Researcher: A tryptophan on one of the target's strands is the most distinctive residue of this site. The target is a PadR family transcriptional regulator from Sphingobacteriaceae, possibly a single domain.

Its sequence is: MEELLKNWQVQINKGFYPYIILKSLISRKQYGYSLIVSINDQMGLNVSEGTIYPILIRLNEIGLINSEWVERKSGIPRKYYELSENGMKTIEHMEFLIEGYVKQMKQIS

The starting nanobody, numbered sequentially and not by an antibody scheme, is: QVQLQESGGGLVQAGGSLRLSCAASGSTFGILAMGWYRQAPGKQREFVAISDITDTLVAGSVKGRFTISRDNAKNTVYLQMNSLEPEDTAVYYCNVEIGGQDYWGQGTQVTVSA

Predicted starting complex, target first:
């Protein structure tokens, strides 16, 4: 019982990470580590770079986010991510799908 | 905990080449970024090159002469330095980012003689 629910929750989270990443970029652009910290704090999760970075790469490849190296006065450049116009539209579509899916599942008898 | 092992420095004549290596150990998680900085006597430490898992950035002052690469299986970053000039003489430091924290190597001396 407990092992099933833990494994199921892991699978649910994997399905939502693209959406969670896009949502986390609405308010401001972020570099990779700050994004991971933001997700973990807001969602009560403990995700790692190994989980998040492959998804960032994929979202960038399909044009939902953009990235750039930003030089800082401290001397250490960081790679920042931000939503594209298509990324913002995709969040809206994802929210529609999520809400609809939950409604449909509750009607199963 | 995290340990960095730098190598490859030394004395070389102008126009020559060197390859620096930095191997990171002591972490079970992936390394987000690996890079190289240098500090010449009496100057501030300056950025040379950095690599994350997908892309690289090289400082304009060494672009076309220095190339950064990494071997993720060995947690090792390399700096290939070609067409070296006396102005490249400095202590070269490895930098790695793990968990939002920067770790620095002890430095390796590169000396380019005229």
């Amino acid at each position: 019982m407990e092992e099933l629910l833990k494994n199921w929750q892991v699978q649910i989270n994997k399905g939502f990470y693209p959406y969670i990443i896009l949502k986390s970029l609405i308010s401001r652009k972020q570099y990779g580590y700050s994004l991971i910290v933001s997700i973990n704090d807001q969602m009560g999760l403990n995700v790692s770079e190994g989980t998040i970075y492959p998804i960032l790469i994929r979202l960038n490849e399909i044009g939902l986010i953009n990235s750039e190296w930003v030089e800082r006065k401290s001397g250490i450049p960081r790679k920042y991510y931000e939503l594209s116009e298509n990324g913002m539209k995709t969040i809206e579509h994802m929210e529609f799908l999520i809400e609809g899916y939950v409604k449909q599942m509750k009607q199963i008898s | 905990q995290v340990q960095l092992q730098e190598s490859g420095g030394g004395l070389v004549q102008a126009g020559g080449s060197l390859r620096l290596s930095c191997a990171a150990s002591g972490s079970t998680f992936g390394i987000l970024a690996m890079g190289w900085y240098r500090q010449a006597p009496g100057k501030q430490r300056e950025f040379v090159a950095i690599s994350d898992i997908t892309d690289t950035l090289v400082a304009g002052s060494v672009k076309g002469r220095f190339t950064i690469s990494r071997d993720n299986a060995k947690n090792t970053v390399y700096l290939q330095m070609n067409s070296l000039e006396p102005e490249d003489t400095a202590v070269y430091y490895c930098n790695v980012e793990i968990g939002g924290q920067d770790y620095w190597g002890q430095g390796t001396q590169v000396t380019v003689s005229a």

Modeller: Every structure and outcome here is computed, not measured. The starting design has no reliably predicted pose.

Researcher: What does I50→E, in the binder's CDR2, do?

Modeller: With no settled pose, I50 has no contacts to describe. The candidate scores below the start. Its pose is also uncertain, so the structure offers no explanation.

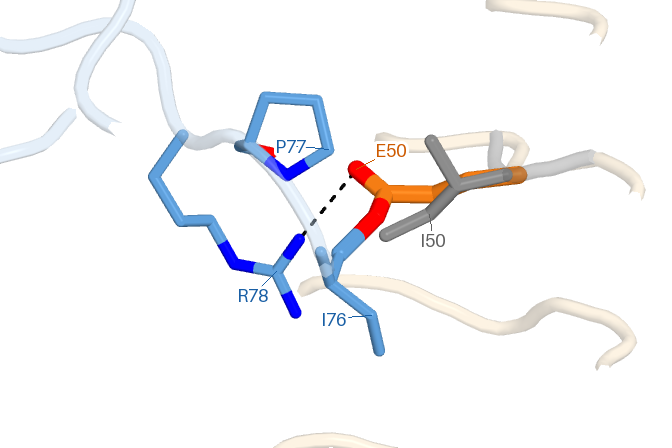
I50→E near target I76, P77 and R78, with the old binder overlaid on the new pose, the old side chain gray, the new one orange and target residues blue. Only one of the repeated predictions is pictured each time, with dashes for its possible hydrogen bonds; only those that persist from model to model count as bonds in the text.

Researcher: And D52→M, in the same loop?

Modeller: D52's partners are likewise unknown. Computed binding goes down, and the pose stays unresolved, so the start remains the working design.

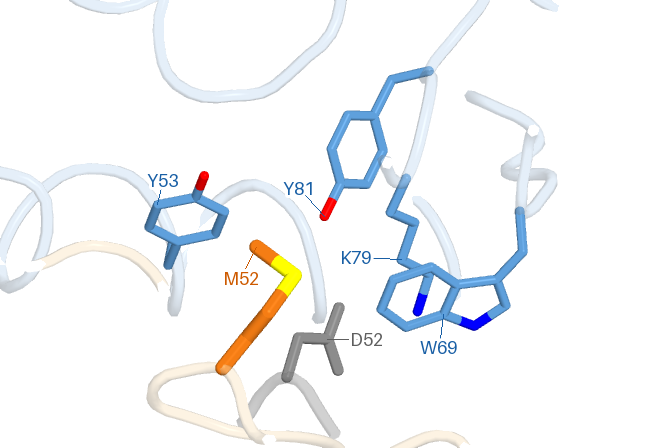
D52→M with target Y53, W69, K79 and Y81.

Researcher: What about T56→S, also in CDR2?

Modeller: T56 has no dependable placement either. This candidate is expected to be a stronger binder and becomes the working design. A pose emerges, with S56 grazing the target's tryptophan, W69. Losing a methyl group may help the loop settle, but so light a contact explains little.

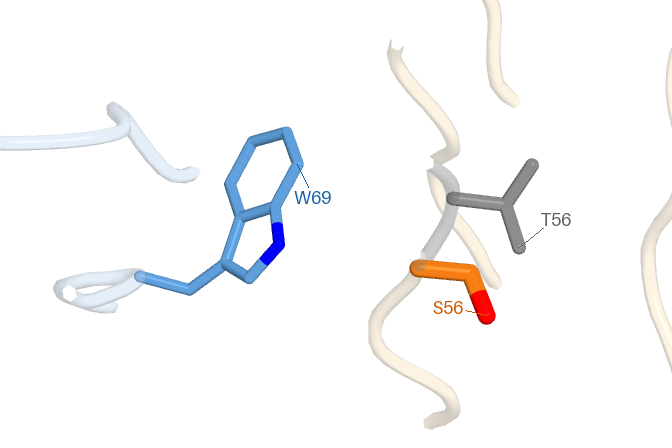
T56→S with target W69.

Researcher: How does A33→D fare in CDR1?

Modeller: A33 only brushes target W69. The candidate scores level with the working design and is set aside. The aspartate rests more fully against W69, to no evident benefit.

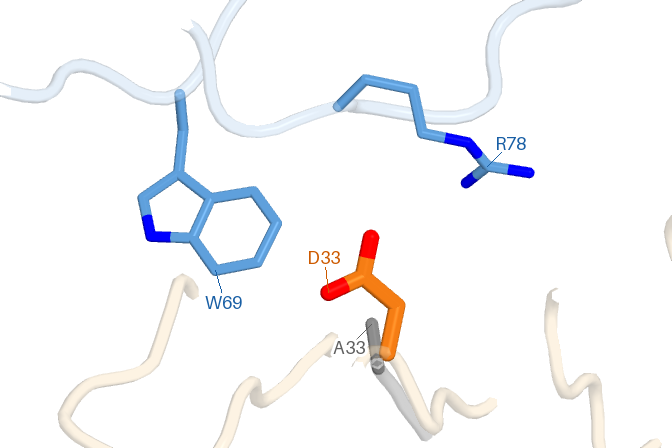
A33→D with target W69 and R78.

Researcher: And I53→L, in CDR2?

Modeller: Binder I53 lies against target I57, on a helix. Computed binding is essentially unchanged, so isoleucine stays. Leucine makes the same hydrophobic contact, which probably makes the two interchangeable in this setting.

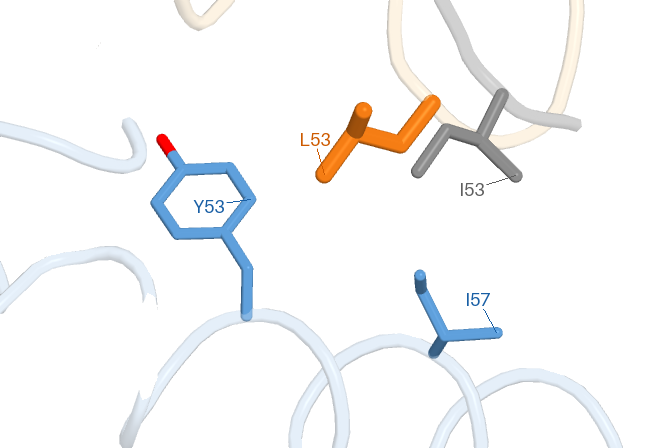
I53→L with target Y53 and I57.

Researcher: What happens with L32→I/G99→R?

Modeller: L32 in CDR1 leans on target Y53, and G99 in CDR3 skims target Y33 and E49. The pair outperforms the working design in silico and is carried forward. I32 reaches E49 as well as Y53, and R99 lies against Y33. Elsewhere, binder D102 gains a salt bridge to target R78, while binder I53 leaves target I57. Fuller coverage of the helical surface may help, though neither edit can be credited alone.

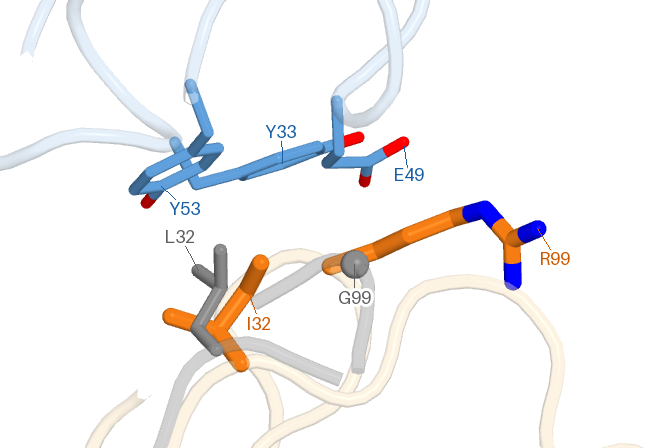
L32→I/G99→R with target Y33, E49 and Y53.

Researcher: What comes of D52→N/N95→S?

Modeller: D52 sits against target W69 and forms a salt bridge with target K79, while N95 in CDR3 just reaches target I76. The candidate is predicted to bind far more weakly. N52 keeps the W69 contact but loses the bridge, and S95 still grazes I76. Binder L57 comes off target P77, although new packing appears elsewhere. The lost charge pair is a plausible cause, but the edits aren't separated.

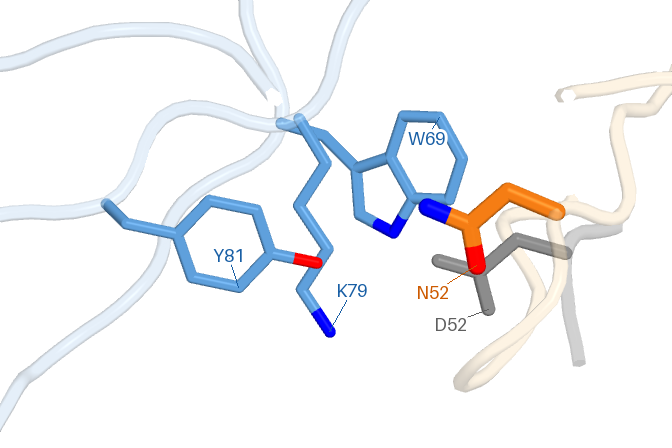
D52→N with target W69, K79 and Y81.

Researcher: What about Q101→K, in CDR3?

Modeller: Q101 makes no lasting contact with the target. The candidate scores about the same and isn't adopted. The lysine only skims target R78, probably too peripherally for its like charge to matter.

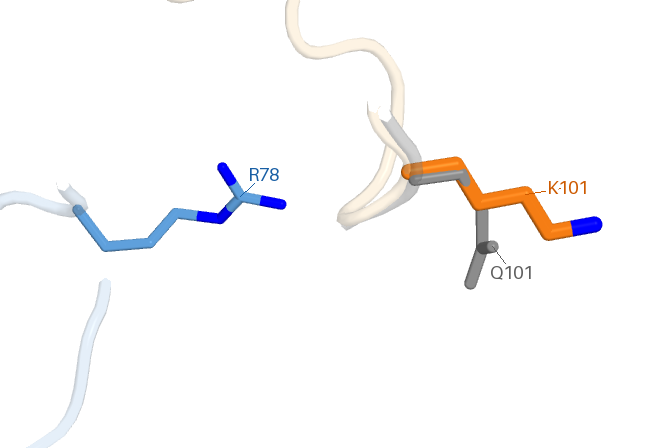
Q101→K with target R78.

Researcher: What does A33→D do now that the working design has I32 and R99?

Modeller: Here A33 has no consistent partner. Computed binding goes up, and D33 joins the working design. It packs against target W69, and binder I53 gains contact with target Y53. Since this edit was neutral earlier, its value seems to depend on the surrounding loops.

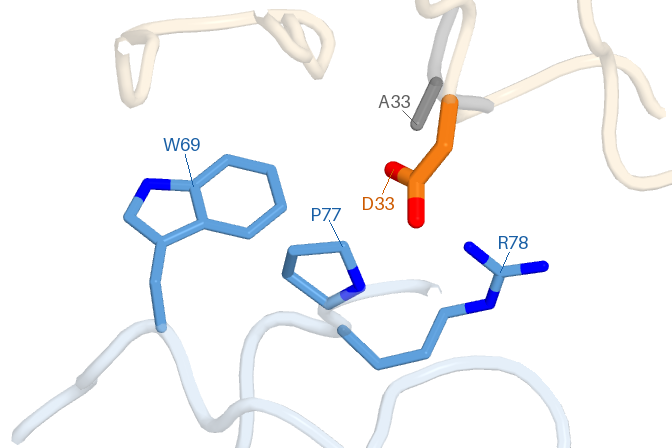
A33→D with target W69, P77 and R78.

Researcher: And I32→K/D33→S?

Modeller: I32 covers target E49 and Y53, and D33 rests on target W69. This candidate underperforms the working design in silico. K32 keeps only Y53, S33 hardly reaches W69, and binder I53 loses target Y53. Thinner packing probably outweighs a new hydrogen bond from R99 to target Y33.

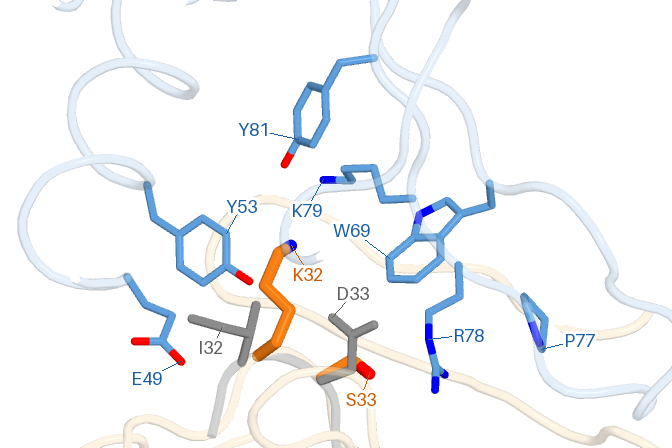
I32→K/D33→S with target residues including E49, Y53, W69 and R78.

Researcher: How about L57→Y, in CDR2?

Modeller: Binder L57 nestles against target W69 and P77. The candidate is expected to be a much weaker binder. Tyrosine keeps both contacts and adds packing and a hydrogen bond with target E71, yet binder I53 loses target Y53. The larger ring may push the loop out of position, but the contacts don't explain so large a drop.

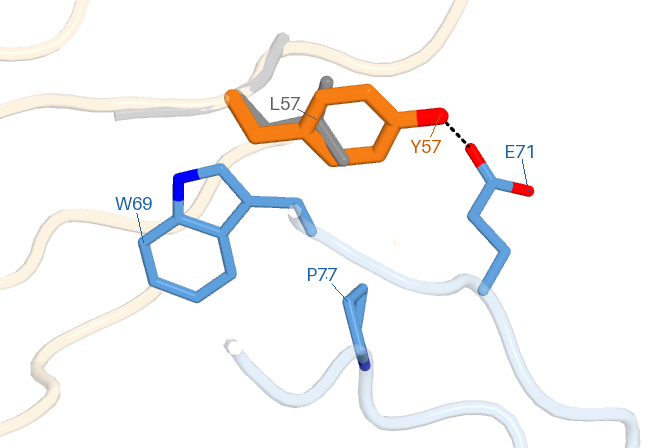
L57→Y with target W69, E71 and P77.

Researcher: What does G30→L/I53→L give?

Modeller: G30 in CDR1 grazes target E49, and binder I53 now rests on target Y53. The pair is predicted to bind more tightly and becomes the working design. L30 packs against E49, and L53 spans target Y53 and I57, though D33 gives up its packing on W69. Broader nonpolar contact with the helices is a likely reason. I53→L was neutral in an earlier background, which doesn't settle its share here.

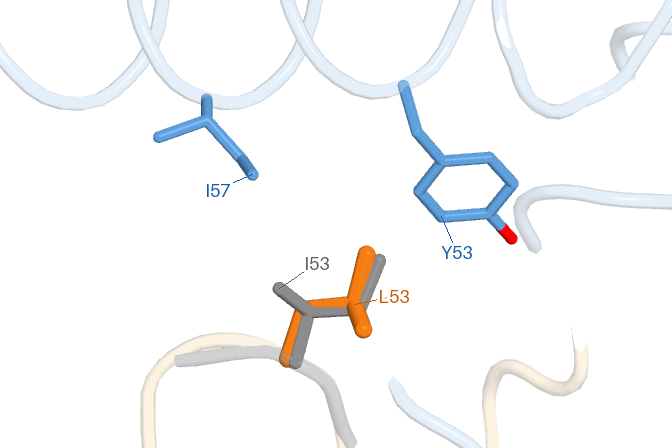
I53→L with target Y53 and I57.

Researcher: And T54→A, in CDR2?

Modeller: T54 touches target I57 and hydrogen-bonds to target K79. Computed binding hardly moves, and threonine stays. Alanine merely brushes K79, and binder L53 loses target I57, so those contacts appear dispensable.

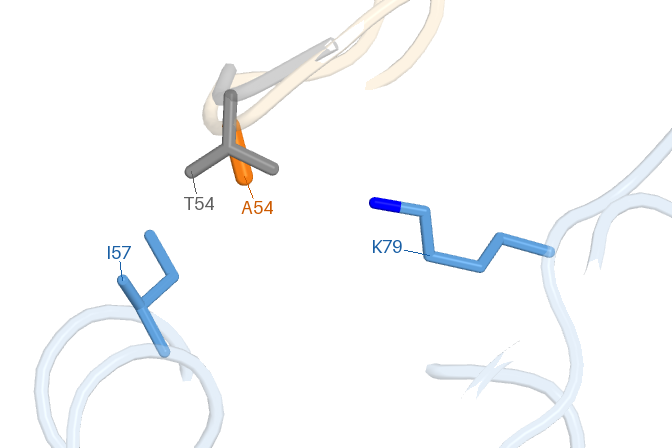
T54→A with target I57 and K79.

Researcher: What about the combination T54→A/I98→R?

Modeller: T54 has those same partners, and I98 in CDR3 has no regular one. The candidate scores far below the working design. A54 skims target I57 and K79, and R98 only grazes target E49. Binder L30 loses E49, while binder D33 and E97 lose, respectively, a salt bridge and packing with target R78. Since T54→A alone is neutral, the arginine is the likely cause, perhaps by disturbing how the loops sit.

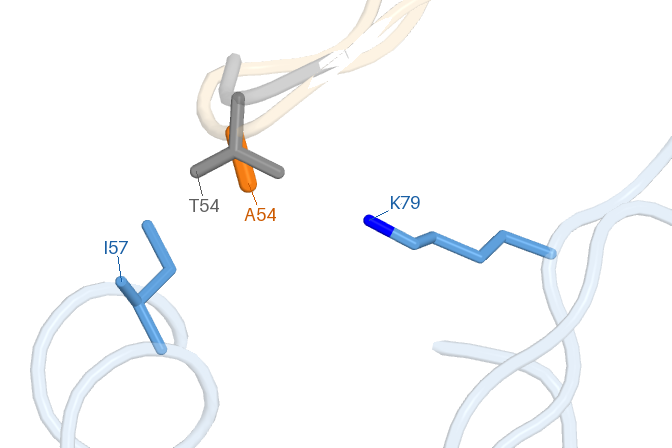
T54→A with target I57 and K79.

Researcher: How does I50→L/D52→K turn out?

Modeller: Binder I50 lies against target W69 and P77, and D52 touches W69 and pairs with target K79. Computed binding goes down sharply, and no reliable pose remains. A lysine facing K79 would be expected to repel it, although the altered branching at position 50 may also contribute.

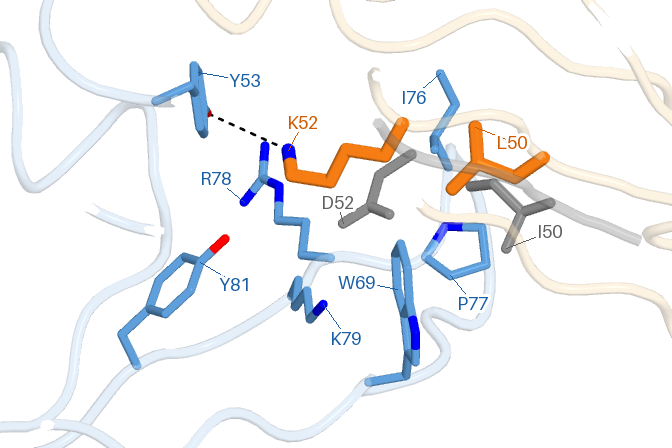
I50→L/D52→K with target residues including W69, P77 and K79.

Researcher: And F29→S/T54→A?

Modeller: F29 in CDR1 has no stable target contact, while T54 meets target I57 and K79. The candidate performs on a par with the working design in silico and isn't kept. S29 also stays clear, A54 lightly touches both partners, and binder L53 loses target I57. Neither edited side chain seems essential to the interface.

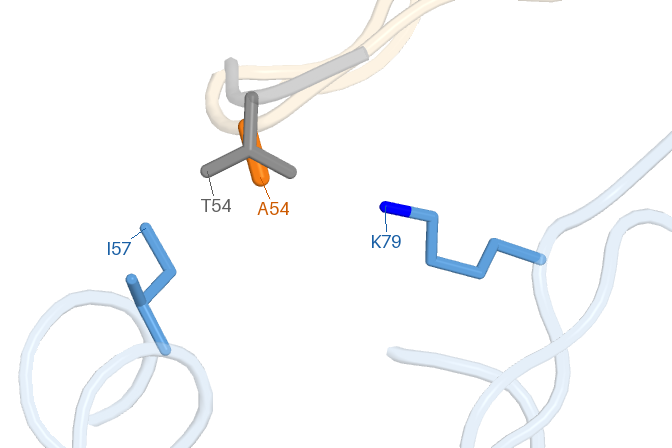
T54→A with target I57 and K79.

Researcher: What happens with I50→S/R99→F?

Modeller: I50 rests on target W69 and P77, and R99 lies against target Y33 with a salt bridge to target E49. The candidate is predicted to bind much more weakly. The pose shifts, putting S50 on target I76 and F99 on target Y33 and V37. Binder I32 and D33 find new contacts, but the D33 and D52 bridges to target R78 and K79 break. Removing a hydrophobic anchor and a charge pair together probably unseats the binder.

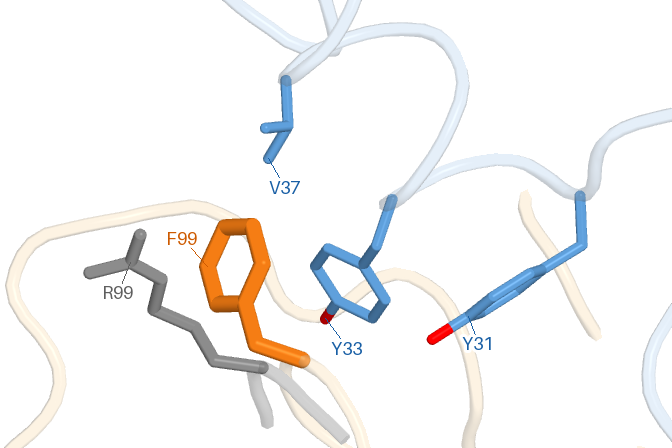
R99→F with target Y31, Y33 and V37, the old binder overlaid on the new pose.

Researcher: What about G100→R/D102→R, both in CDR3?

Modeller: G100 skims target Y31 and Y33, while D102 touches target I76 and pairs with target R78. The result scores below the working design. R100 hydrogen-bonds to Y31 and packs against Y33. R102 keeps I76 but brings positive charge close to target R72 and R78, and binder D33 and E97 lose their hold on R78. Repulsion plausibly outweighs the added contacts.

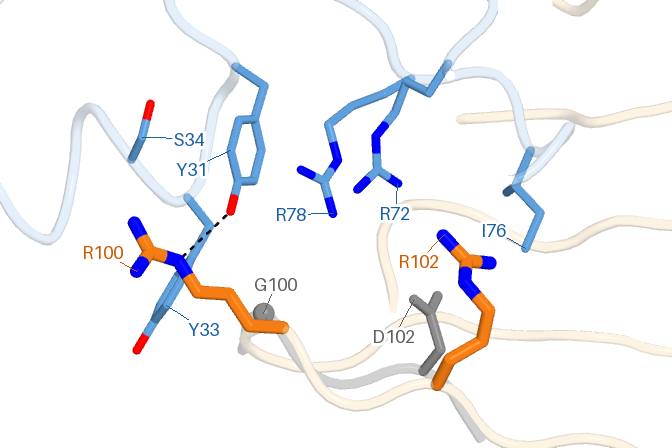
G100→R/D102→R with target residues including Y31, Y33, R72 and R78.

Researcher: And L30→Y/D102→A?

Modeller: L30 lies against target E49, and D102 meets target I76 and R78. This candidate is expected to be a weaker binder. Y30 covers target E49 and G50, but A102 makes no lasting contact, and binder D33 and E97 again lose R78. That suggests the acid at 102 matters, though it never changes alone.

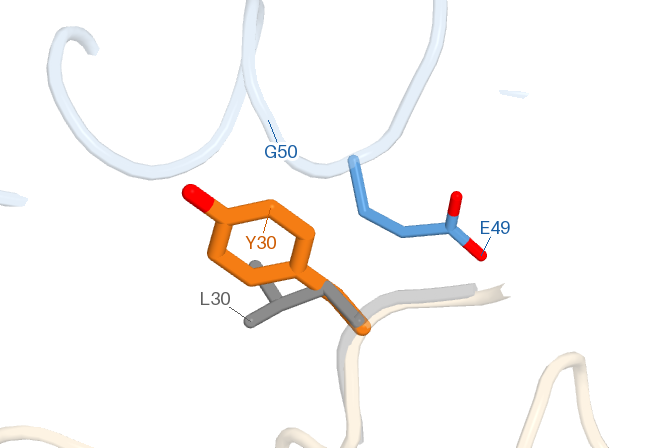
L30→Y with target E49 and G50.

Researcher: Which design comes out best overall?

Modeller: The one carrying G30→L/L32→I/A33→D/I53→L/T56→S/G99→R. It scores far above the start and has a confidently predicted interface.

Its sequence is: QVQLQESGGGLVQAGGSLRLSCAASGSTFLIIDMGWYRQAPGKQREFVAISDLTDSLVAGSVKGRFTISRDNAKNTVYLQMNSLEPEDTAVYYCNVEIRGQDYWGQGTQVTVSA

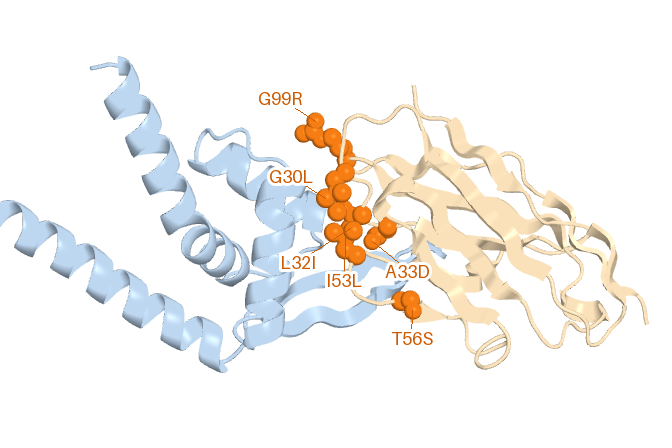
The whole final complex, with the target pale blue, the binder pale orange and side chains that differ from the start as orange spheres.

Researcher: So what does this target want from a binder?

Modeller: The predictions favor hydrophobic cover for the target's W69, I76 and P77. Binder I50 and L57 meet W69 and P77, while framework Y37, F47 and W104 cover I76 and P77 between them. Aliphatic side chains look suitable at 50 and 57.

They also favor acids facing the target's basic strand residues: binder D52 and D55 against K79, and D33 and D102 against R78. Every candidate replacing D52 or D102 scores lower, though most carry a second edit. On the helices, the favored arrangement has binder L30 on target E49, I32 on target Y53, and L53 on target Y53 and I57, with R99 lying along target Y33 and pairing with E49. Binder positions 29, 54 and 101 tolerate the substitutions tried.

The predictions argue against positive charge at binder 52 or 102, arginine at 98, tyrosine at 57 and polar side chains at 50. An added contact tends not to help when it costs the packing or salt bridges already in place.